Reading the mutations in a minibinder designed against ZinT

The starting design is a 73-residue minibinder with three helices, modelled against the bacterial metal-binding protein ZinT. Its first and third helices lie on the target, and a short tail reaches further along the surface. Every structure and outcome here is computed, and none has been confirmed by experiment.

Target sequence: MVAVGGSGQVHDTDGKEAHSHSHGDDQIYKGHFKDSQIKERVLSDWAGDWQSVYPHLQDGTLDPVMAHKAESGDQTADEYKAYYEIGYKTDVERITIDGDTVTFFKDGQPLKARYASDGYEILTYKKGNRGVRFIFKKTEGDAAAPQYIQFSDHRIAPEAADHYHLYWGNDRAALLEEVTNWPTYYPSSLSAKEIVSEMMAH

Starting binder sequence: MKEELEEEALRELFKAMAELFEMLRRHPNMPIEDAIERFFKRVKKIAEKYGFTEEEVMELAERMLKLYEEGEE

Folding the sequences together gives this model.
Amino acid sequence: MVAVGGSGQVHDTDGKEAHSHSHGDDQIYKGHFKDSQIKERVLSDWAGDWQSVYPHLQDGTLDPVMAHKAESGDQTADEYKAYYEIGYKTDVERITIDGDTVTFFKDGQPLKARYASDGYEILTYKKGNRGVRFIFKKTEGDAAAPQYIQFSDHRIAPEAADHYHLYWGNDRAALLEEVTNWPTYYPSSLSAKEIVSEMMAH
Amino acid sequence: MKEELEEEALRELFKAMAELFEMLRRHPNMPIEDAIERFFKRVKKIAEKYGFTEEEVMELAERMLKLYEEGEE
């Protein structure tokens, strides 16, 4: 594992954000881009009401996704499931993002704070592909809300997210080095079946 | 059985791998030999508990580590 400033995780199979895009957009999604292509993003790129996919992994709903990955990948379905059990794990079942305000729900209890852009960091993975973490820092809000949040959605310039990984905590640099846990969120409006379909549509 | 570890064995192996990554991250000045020795001890226990050879579990761990080489997708 090699990642400048930390590393996030492993791919999933949901390539839906790149519909009808040029060959260049596919390269960006796969982590191949020039630094000059990166643009600052604002929190509204992730605006919405978001559900964690972890409960769907736990209840077996995502088992067809694991089987699908096993058809073309190097792992068995059970191996993929165990991998994502660590990767998706979170106690934050829902996140809402509206303007500069983020609310995290833990067992239905809200933790609410306002965030401002803290730039981005470029990560280089062992295979040479890269990712960009867009970072936001708490400006006010609940003391228990995380000081830093960091989005990863395979985009490097302004575009509304359709799903993402989110890292959060009080140590900016340590979050960049996280490799095995990358809580993953899809729109709350999607049913579990629709999430499965999105994950399998790669 | 050899091509498919029990669900519990897989969870323990991935947990051991996550702990190795966390230890290296938290202690960048730790001699890597110490971190690796702790990991091998966990692998040996997993192999003994579930009836696999250490070599079998290590080969699986190497395949799983490839999942972390490209970052999240």
């Amino acid at each position: 594992m090699v990642a400048v400033g930390g590393s996030g995780q492993v791919h999933d199979t949901d390539g839906k954000e790149a519909h009808s895009h040029s060959h260049g957009d596919d390269q960006i999604y796969k982590g191949h881009f020039k630094d000059s292509q990166i643009k600052e993003r604002v929190l509204s790129d992730w605006a919405g009401d978001w559900q964690s996919v972890y409960p769907h992994l736990q209840d077996g709903t995502l088992d067809p996704v694991m089987a699908h990955k096993a058809e073309s990948g190097d792992q068995t379905a059970d191996e993929y499931k165990a991998y994502y059990e660590i990767g998706y794990k979170t106690d934050v079942e829902r996140i809402t993002i509206d303007g500069d305000t983020v609310t995290f729900f833990k067992d239905g209890q809200p933790l609410k704070a306002r965030y401002a852009s803290d730039g981005y960091e470029i990560l280089t993975y062992k295979k040479g592909n890269r990712g960009v973490r867009f970072i936001f820092k708490k400006t006010e809000g609940d003391a228990a809300a995380p000081q830093y949040i960091q989005f990863s959605d395979h985009r490097i310039a302004p575009e509304a997210a359709d799903h993402y990984h989110l890292y959060w905590g009080n140590d900016r640099a340590a979050l960049l080095e996280e490799v095995t846990n990358w809580p993953t969120y899809y729109p709350s409006s999607l049913s579990a079946k629709e999430i499965v379909s999105e994950m399998m549509a790669h | 059985m050899k091509e498919e570890l029990e669900e519990e064995a897989l969870r323990e192996l991935f947990k051991a791998m996550a702990e190795l990554f966390e230890m290296l991250r938290r202690h960048p000045n730790m001699p890597i030999e110490d971190a690796i020795e702790r990991f091998f001890k966990r692998v040996k226990k997993i192999a003994e508990k579930y009836g696999f050879t250490e070599e079998e579990v290590m080969e699986l761990a190497e395949r799983m580590l490839k999942l972390y080489e490209e970052g999240e997708e």

On the binder's first helix, Leu10 rests against target Asp78 and Glu79, and Phe14 against target Ala82 and Tyr83. Binder Ala18 and Phe21 meet the target loop around Thr180, where binder Arg25 forms a salt bridge with Glu178. On the third helix, binder Arg63 pairs with target Glu79, while binder Leu67 and Tyr68 both touch target Tyr83. Binder Glu69 makes backbone hydrogen bonds with target Lys126 and Lys127, and the tail extends to target His165. This is our first working design, and each variant is built on and compared with the working design of the moment.

Would Leu10Glu/Phe14Leu/Tyr68Phe strengthen the binder's grip on the target?

Prediction: No, it weakens the grip greatly, and the binder can no longer be placed reliably. Glu10 brings a negative charge to a position beside target Asp78 and Glu79, Leu14 removes an aromatic ring, and Phe68 drops a hydroxyl near target Tyr83, Val179 and Thr180. Any of these could contribute.

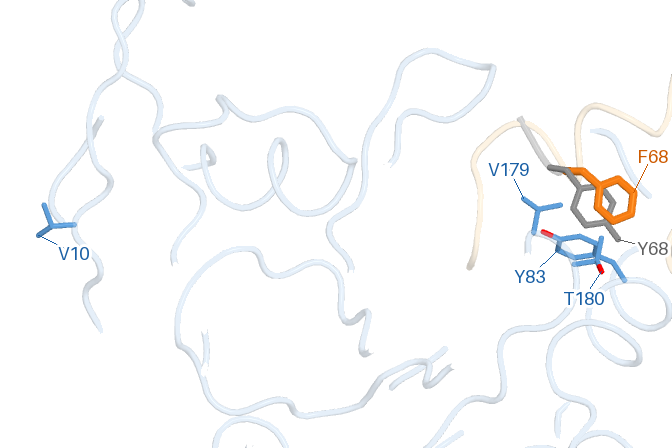
Tyr68Phe is shown with the old side chain in gray, the new one in orange, and target residues including Tyr83, Val179 and Thr180 in blue. In every panel, a dashed line is a polar contact in that particular model; only those that persist from model to model count as bonds in the text.

Does the Met64Ile variant gain or lose affinity for the target?

Prediction: It gains affinity and becomes the working design. Both side chains lean on target Glu79 from the third helix, and binder Arg25 now also packs against target Glu178. The stiffer, branched isoleucine may fit more snugly, though the contacts explain little.

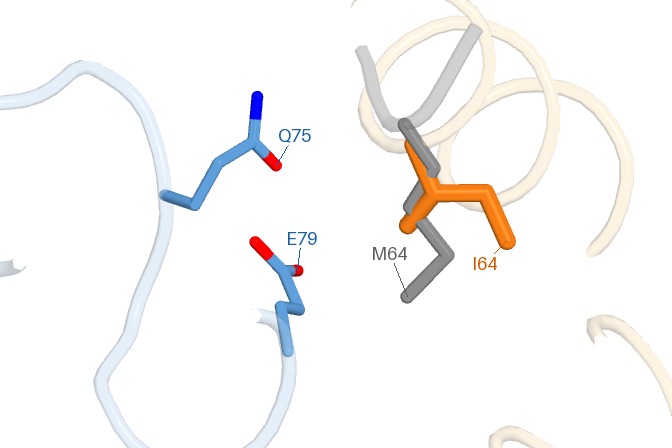
Met64Ile is shown beside target Gln75 and Glu79.

Could Lys41Glu/Tyr68Met boost binding?

Prediction: No, it likely reduces binding sharply, leaving no dependable bound arrangement. Binder Lys41, on the second helix, has no lasting contact with ZinT. Suspicion therefore falls on losing the Tyr68 ring, which spans target Tyr83, Val179 and Thr180, although neither mutation is tested alone.

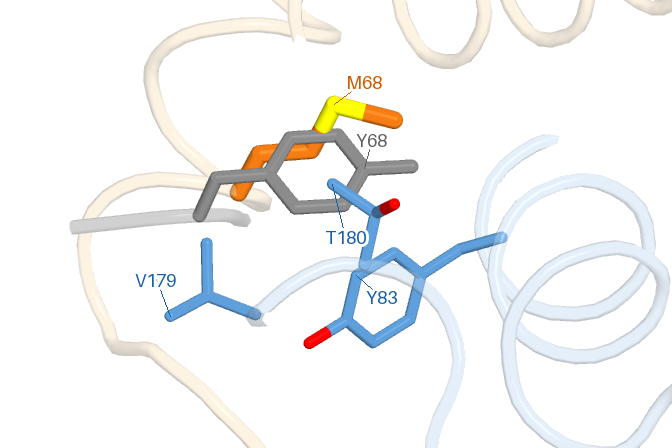
Tyr68Met is shown with target Tyr83, Val179 and Thr180.

Would Leu67Lys tighten the binder's hold?

Prediction: No, it loosens the hold. Binder Leu67 nestles among target Gln75, Tyr80 and Tyr83, and lysine keeps only the two tyrosines. Binder Glu73 gains aromatic neighbours on the target, while binder Arg25 loses its packing against target Glu178. A charged tip probably suits position 67 less well than a compact nonpolar group.

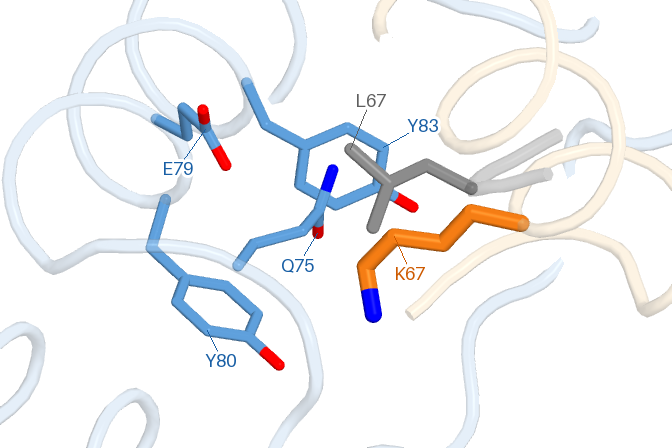
Leu67Lys is shown among target Gln75, Glu79, Tyr80 and Tyr83.

Does Glu7Asp/Leu60Phe/Arg63Met raise or lower affinity?

Prediction: It lowers affinity. Binder residue 7 remains an acid near target Asp78, and residue 60 gives up a marginal touch on target Glu79. Met63 keeps the backbone hydrogen bond to target Gln75 but loses the salt bridge to Glu79. Leaving that acid without its polar partner is a plausible cause.

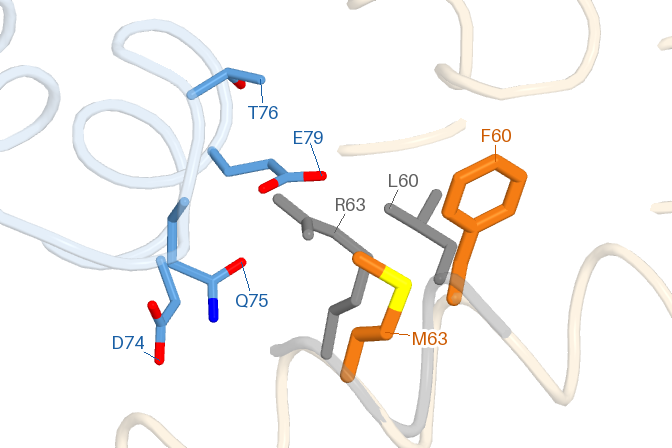
Arg63Met and Leu60Phe are shown with target Asp74, Gln75, Thr76 and Glu79.

Could Tyr68Phe/Glu69Ile/Glu73Tyr improve binding?

Prediction: No, it likely reduces binding, and the binder shifts on the target. Phe68 touches only target Thr180, and Ile69 loses the backbone hydrogen bonds to target Lys126 and Lys127. Tyr73 trades links to target Lys69 and Tyr84 for Tyr125, Val179 and His165, while binder Glu70 and Glu72 lose their earlier hydrogen bonds. The new contacts apparently fail to repay the losses.

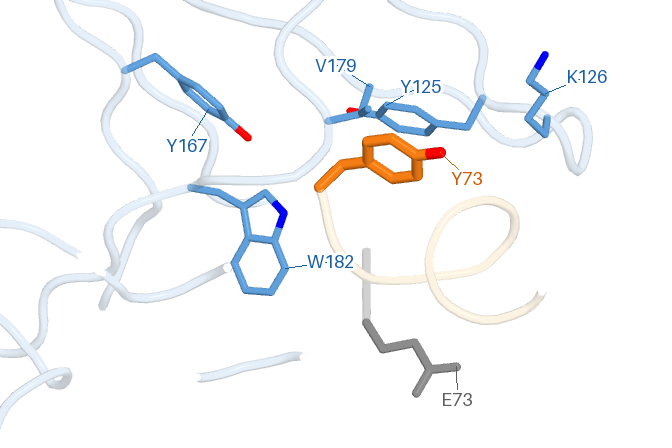
Glu73Tyr is shown near target Tyr125, Val179 and Trp182, with the old binder laid onto the new pose.

Would Phe14Tyr/Tyr68Leu/Glu72Pro strengthen the grip?

Prediction: No, the grip is far weaker, and the binder's position becomes uncertain. Three contact points change together: residue 14 against target Ala82 and Tyr83, residue 68 between target Tyr83 and Thr180, and residue 72, whose glutamate hydrogen-bonds to target Ser152 and Tyr167. Leucine may be a poor substitute for the broad ring at 68, but this variant cannot establish that.

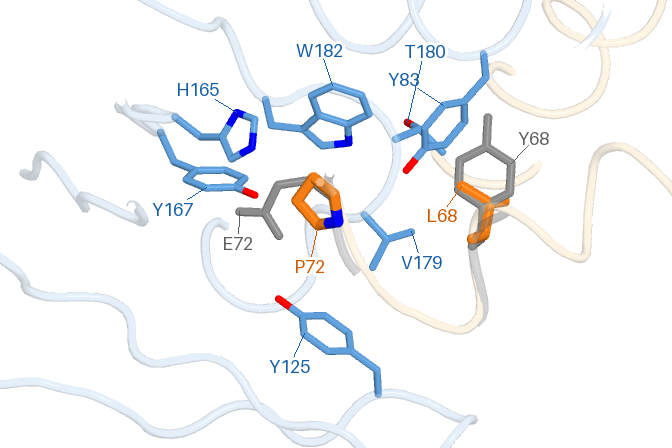
Glu72Pro and Tyr68Leu are shown with target Tyr83, His165, Tyr167, Thr180 and Trp182.

Does the Glu70Lys/Glu72Pro/Glu73Gln variant gain or lose affinity?

Prediction: It gains affinity, and all three mutations join Met64Ile in the working design. Lys70 gives up a salt bridge with target Lys127 but still lies against it and keeps a backbone hydrogen bond to target Asn129. Pro72 loses the bonds to target Ser152 and Tyr167 while staying on His165 and Trp182. Gln73 leaves target Lys69 and Tyr84 to pack against Tyr83 and make a backbone hydrogen bond with it.

Notice that predicted binding improves even as salt bridges disappear. Proline may stiffen the tail and suit its aromatic neighbours, or a less acidic tail may help.

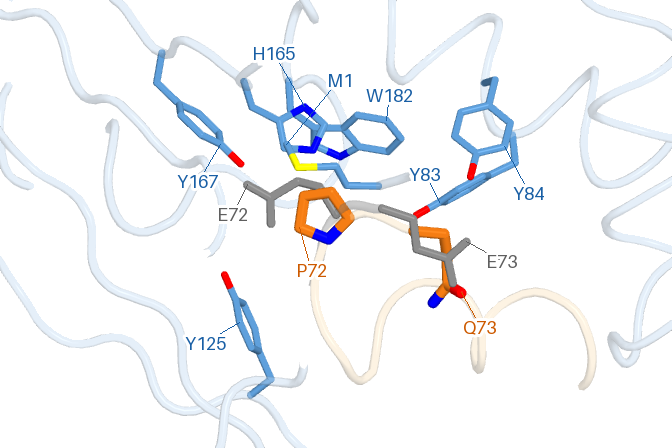
Glu72Pro and Glu73Gln are shown with target Tyr83, Tyr84, His165 and Trp182.

Could Glu69Gln boost binding?

Prediction: No, binding likely stays about level, so the working design keeps Glu69. Glutamine loses the salt bridges to target Lys126 and Lys127 but preserves the backbone hydrogen bonds to both. This suggests that the backbone pairing matters more here than the charge.

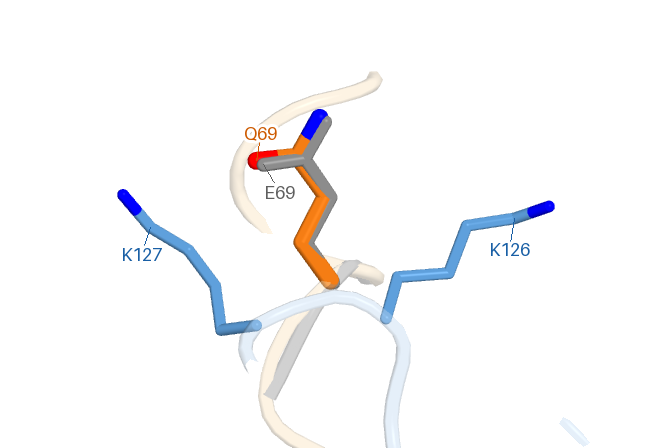
Glu69Gln is shown beside target Lys126 and Lys127.

Would Arg63Leu/Tyr68Phe give a firmer grip?

Prediction: No, it weakens the grip severely, and no clear binding mode emerges. Leucine cannot replace the salt bridge from binder Arg63 to target Glu79, and phenylalanine removes the hydroxyl from the ring beside target Tyr83 and Thr180. Either loss, or both, could be responsible.

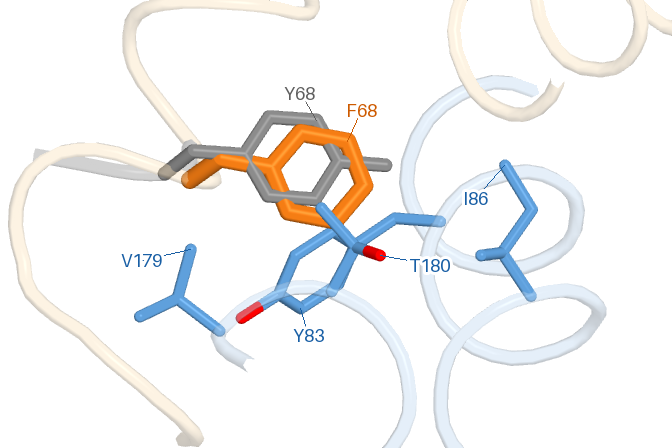
Tyr68Phe is shown with target Tyr83, Ile86, Val179 and Thr180.

Does affinity rise or fall with Ile64Val/Tyr68Ala/Glu69Asp?

Prediction: It falls steeply, with no trustworthy placement of the binder. All three side chains get shorter: 64 beside target Glu79, 68 beside target Tyr83, and 69 beside target Lys126 and Lys127. Removing the whole ring at 68 sacrifices the most surface and is the likeliest cause.

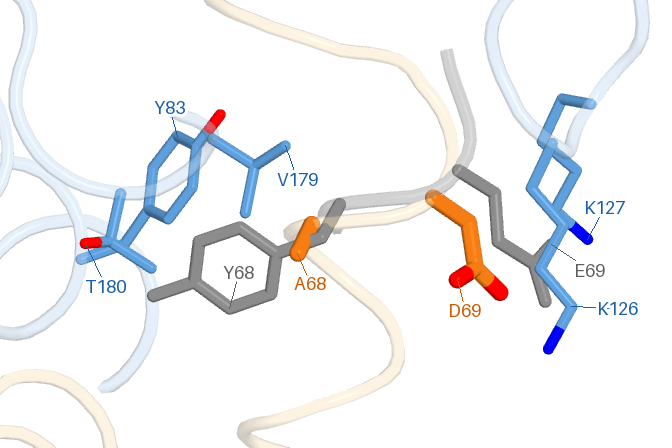
Glu69Asp and Tyr68Ala are shown with target Tyr83, Lys126, Lys127, Val179 and Thr180.

Could Ala18Arg/Leu67Glu/Glu69Pro enhance binding?

Prediction: No, it likely cuts binding drastically, and the modelled complex is unreliable. Arginine adds bulk where alanine meets target Thr180, and glutamate puts a charge against target Tyr80 and Tyr83. Proline lacks a backbone amide hydrogen and could distort the helix end that pairs with target Lys126 and Lys127. Their effects cannot be separated.

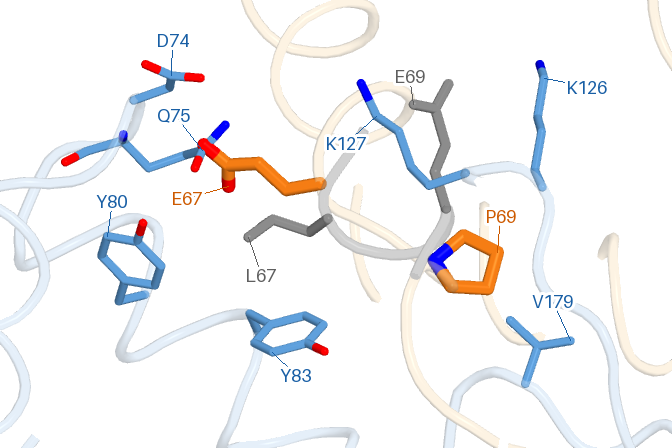
Glu69Pro and Leu67Glu are shown near target Tyr80, Tyr83, Lys126 and Lys127, with the variant laid onto the earlier design's pose.

Would Leu5Arg/Tyr68Asp/Gln73Glu strengthen the hold on ZinT?

Prediction: No, the hold is much weaker, and the binder finds no convincing position. Binder Leu5 makes no regular target contact, and glutamate at 73, though it may disturb the contact with target Tyr83, is tolerated in earlier working designs. That points toward Asp68, a small acid replacing a ring against target Tyr83, Val179 and Thr180.

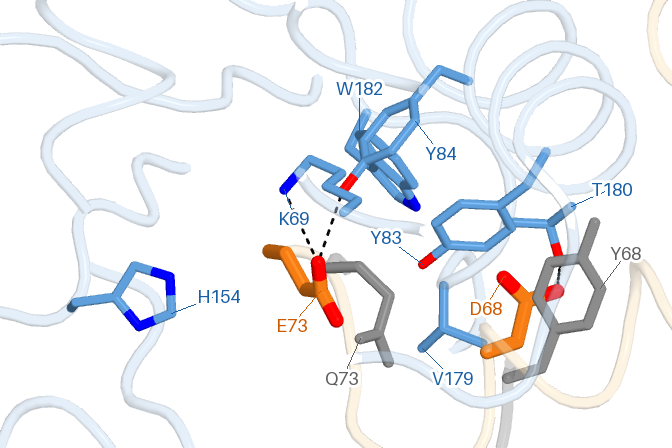
Gln73Glu and Tyr68Asp are shown with target Lys69, Tyr83, Tyr84, Val179 and Thr180.

Does the Phe14Ala/Arg63Asn variant gain or lose affinity?

Prediction: It gains affinity, and both mutations are carried forward. Where Phe14 touches target Glu79, Ala82 and Tyr83, Ala14 sits against Ala82, Glu85 and Ile86. Asn63 replaces the salt bridge to target Glu79 with a hydrogen bond and close packing.

Along the first helix, binder Glu7 and Met17 gain packing on target Asp78 and Ile86, respectively, while some contacts with the target loop around Val179 disappear. The smaller alanine may let this helix settle differently, though Asn63 could equally deserve credit.

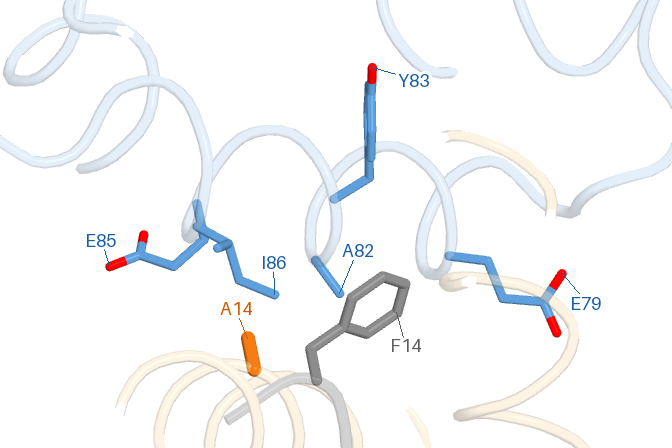
Phe14Ala is shown with target Glu79, Ala82, Tyr83, Glu85 and Ile86.

Could Phe21Glu boost binding?

Prediction: No, it likely reduces binding greatly. Binder Phe21 covers target Ile86 and Thr180, whereas glutamate keeps only Thr180 and brings its charge near target Glu178. Lost nonpolar contact and added repulsion probably outweigh a new salt bridge between binder Glu7 and target Lys81.

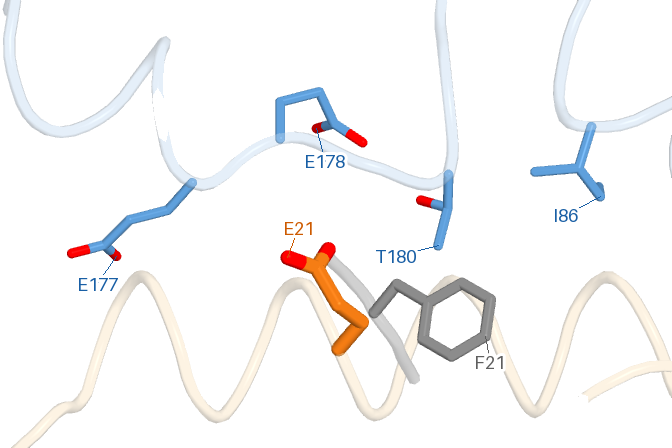
Phe21Glu is shown with target Ile86, Glu177, Glu178 and Thr180.

Would Ile36Glu tighten the grip?

Prediction: No, binding stays roughly where it is, and the mutation is not kept. Position 36 lies on the binder's second helix, where neither side chain makes lasting contact with ZinT, which may explain why so large a chemical change matters so little.

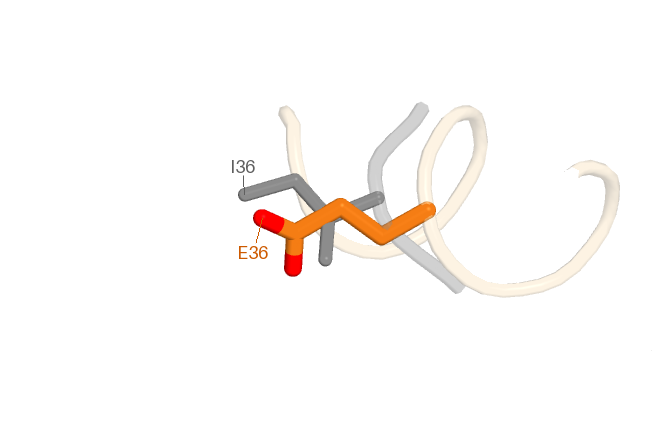
Ile36Glu is shown with no target residue close enough to draw.

Does Leu67Ser raise or lower affinity?

Prediction: It lowers affinity sharply. Serine hydrogen-bonds to target Gln75 and still touches Tyr83, but it no longer reaches Tyr80, and binder Asn63 stops packing against target Glu79. Together with Leu67Lys, this suggests that the site needs nonpolar bulk more than a polar partner.

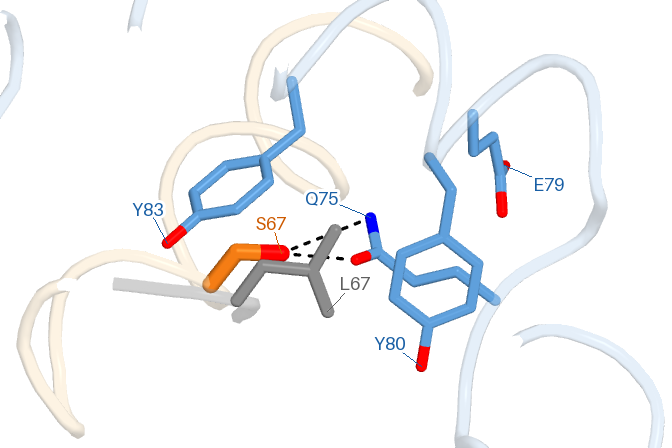
Leu67Ser is shown among target Gln75, Glu79, Tyr80 and Tyr83.

Could Met1Ser/Glu3Gln/Leu60Phe improve binding?

Prediction: Yes, it likely improves binding, and this variant becomes the working design. Before and after, binder residue 1 has no steady partner, residue 3 grazes target Asp78, and residue 60 grazes target Glu79. Elsewhere, binder Ile64 regains contact with target Glu79, and binder Glu6 now lies near target Asp78 instead of Glu79. Removing an acid near this acidic patch may help, but the contacts offer no clear explanation.

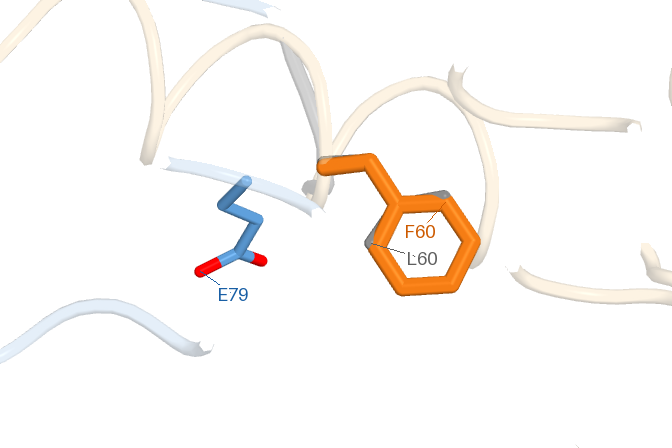
Leu60Phe is shown beside target Glu79.

This design is the best overall and is predicted to bind far better than the start. It carries Met1Ser/Glu3Gln/Phe14Ala/Leu60Phe/Arg63Asn/Met64Ile/Glu70Lys/Glu72Pro/Glu73Gln.

Final binder sequence: SKQELEEEALRELAKAMAELFEMLRRHPNMPIEDAIERFFKRVKKIAEKYGFTEEEVMEFAENILKLYEKGPQ

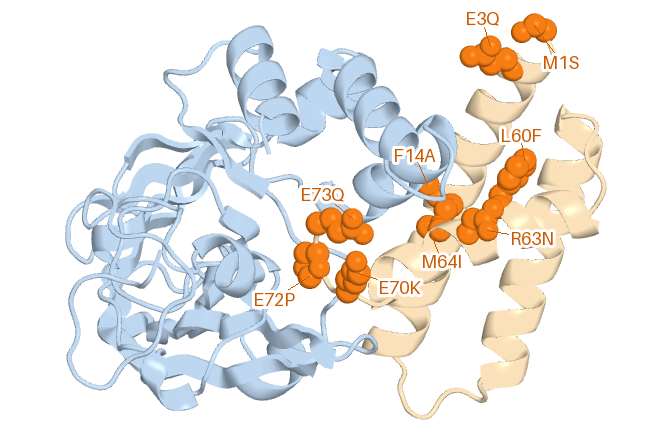
The final complex is shown with the target in pale blue, the binder in pale orange, and side chains that differ from the start as orange spheres.

So what does ZinT want from a binder? The predictions favor nonpolar and aromatic contacts around target Tyr80, Tyr83, Ile86 and Thr180, supplied by binder Phe21, Leu67 and Tyr68. Single mutations support the first two. Tyr68 is never changed alone, but every variant that replaces it fares worse, even with phenylalanine.

Around these anchors, the predictions favor isoleucine at binder position 64 and, as a pair, a small alanine at 14 and an asparagine at 63 that hydrogen-bonds to target Glu79. Binder position 69 appears to need its backbone pairing with target Lys126 and Lys127, which glutamate and glutamine both allow. The preferred tail combines Lys70, Pro72 and Gln73, with the proline against target His165 and Trp182. The predictions argue against an acid at binder position 21, charged or small polar side chains at 67, and giving up the tyrosine at 68.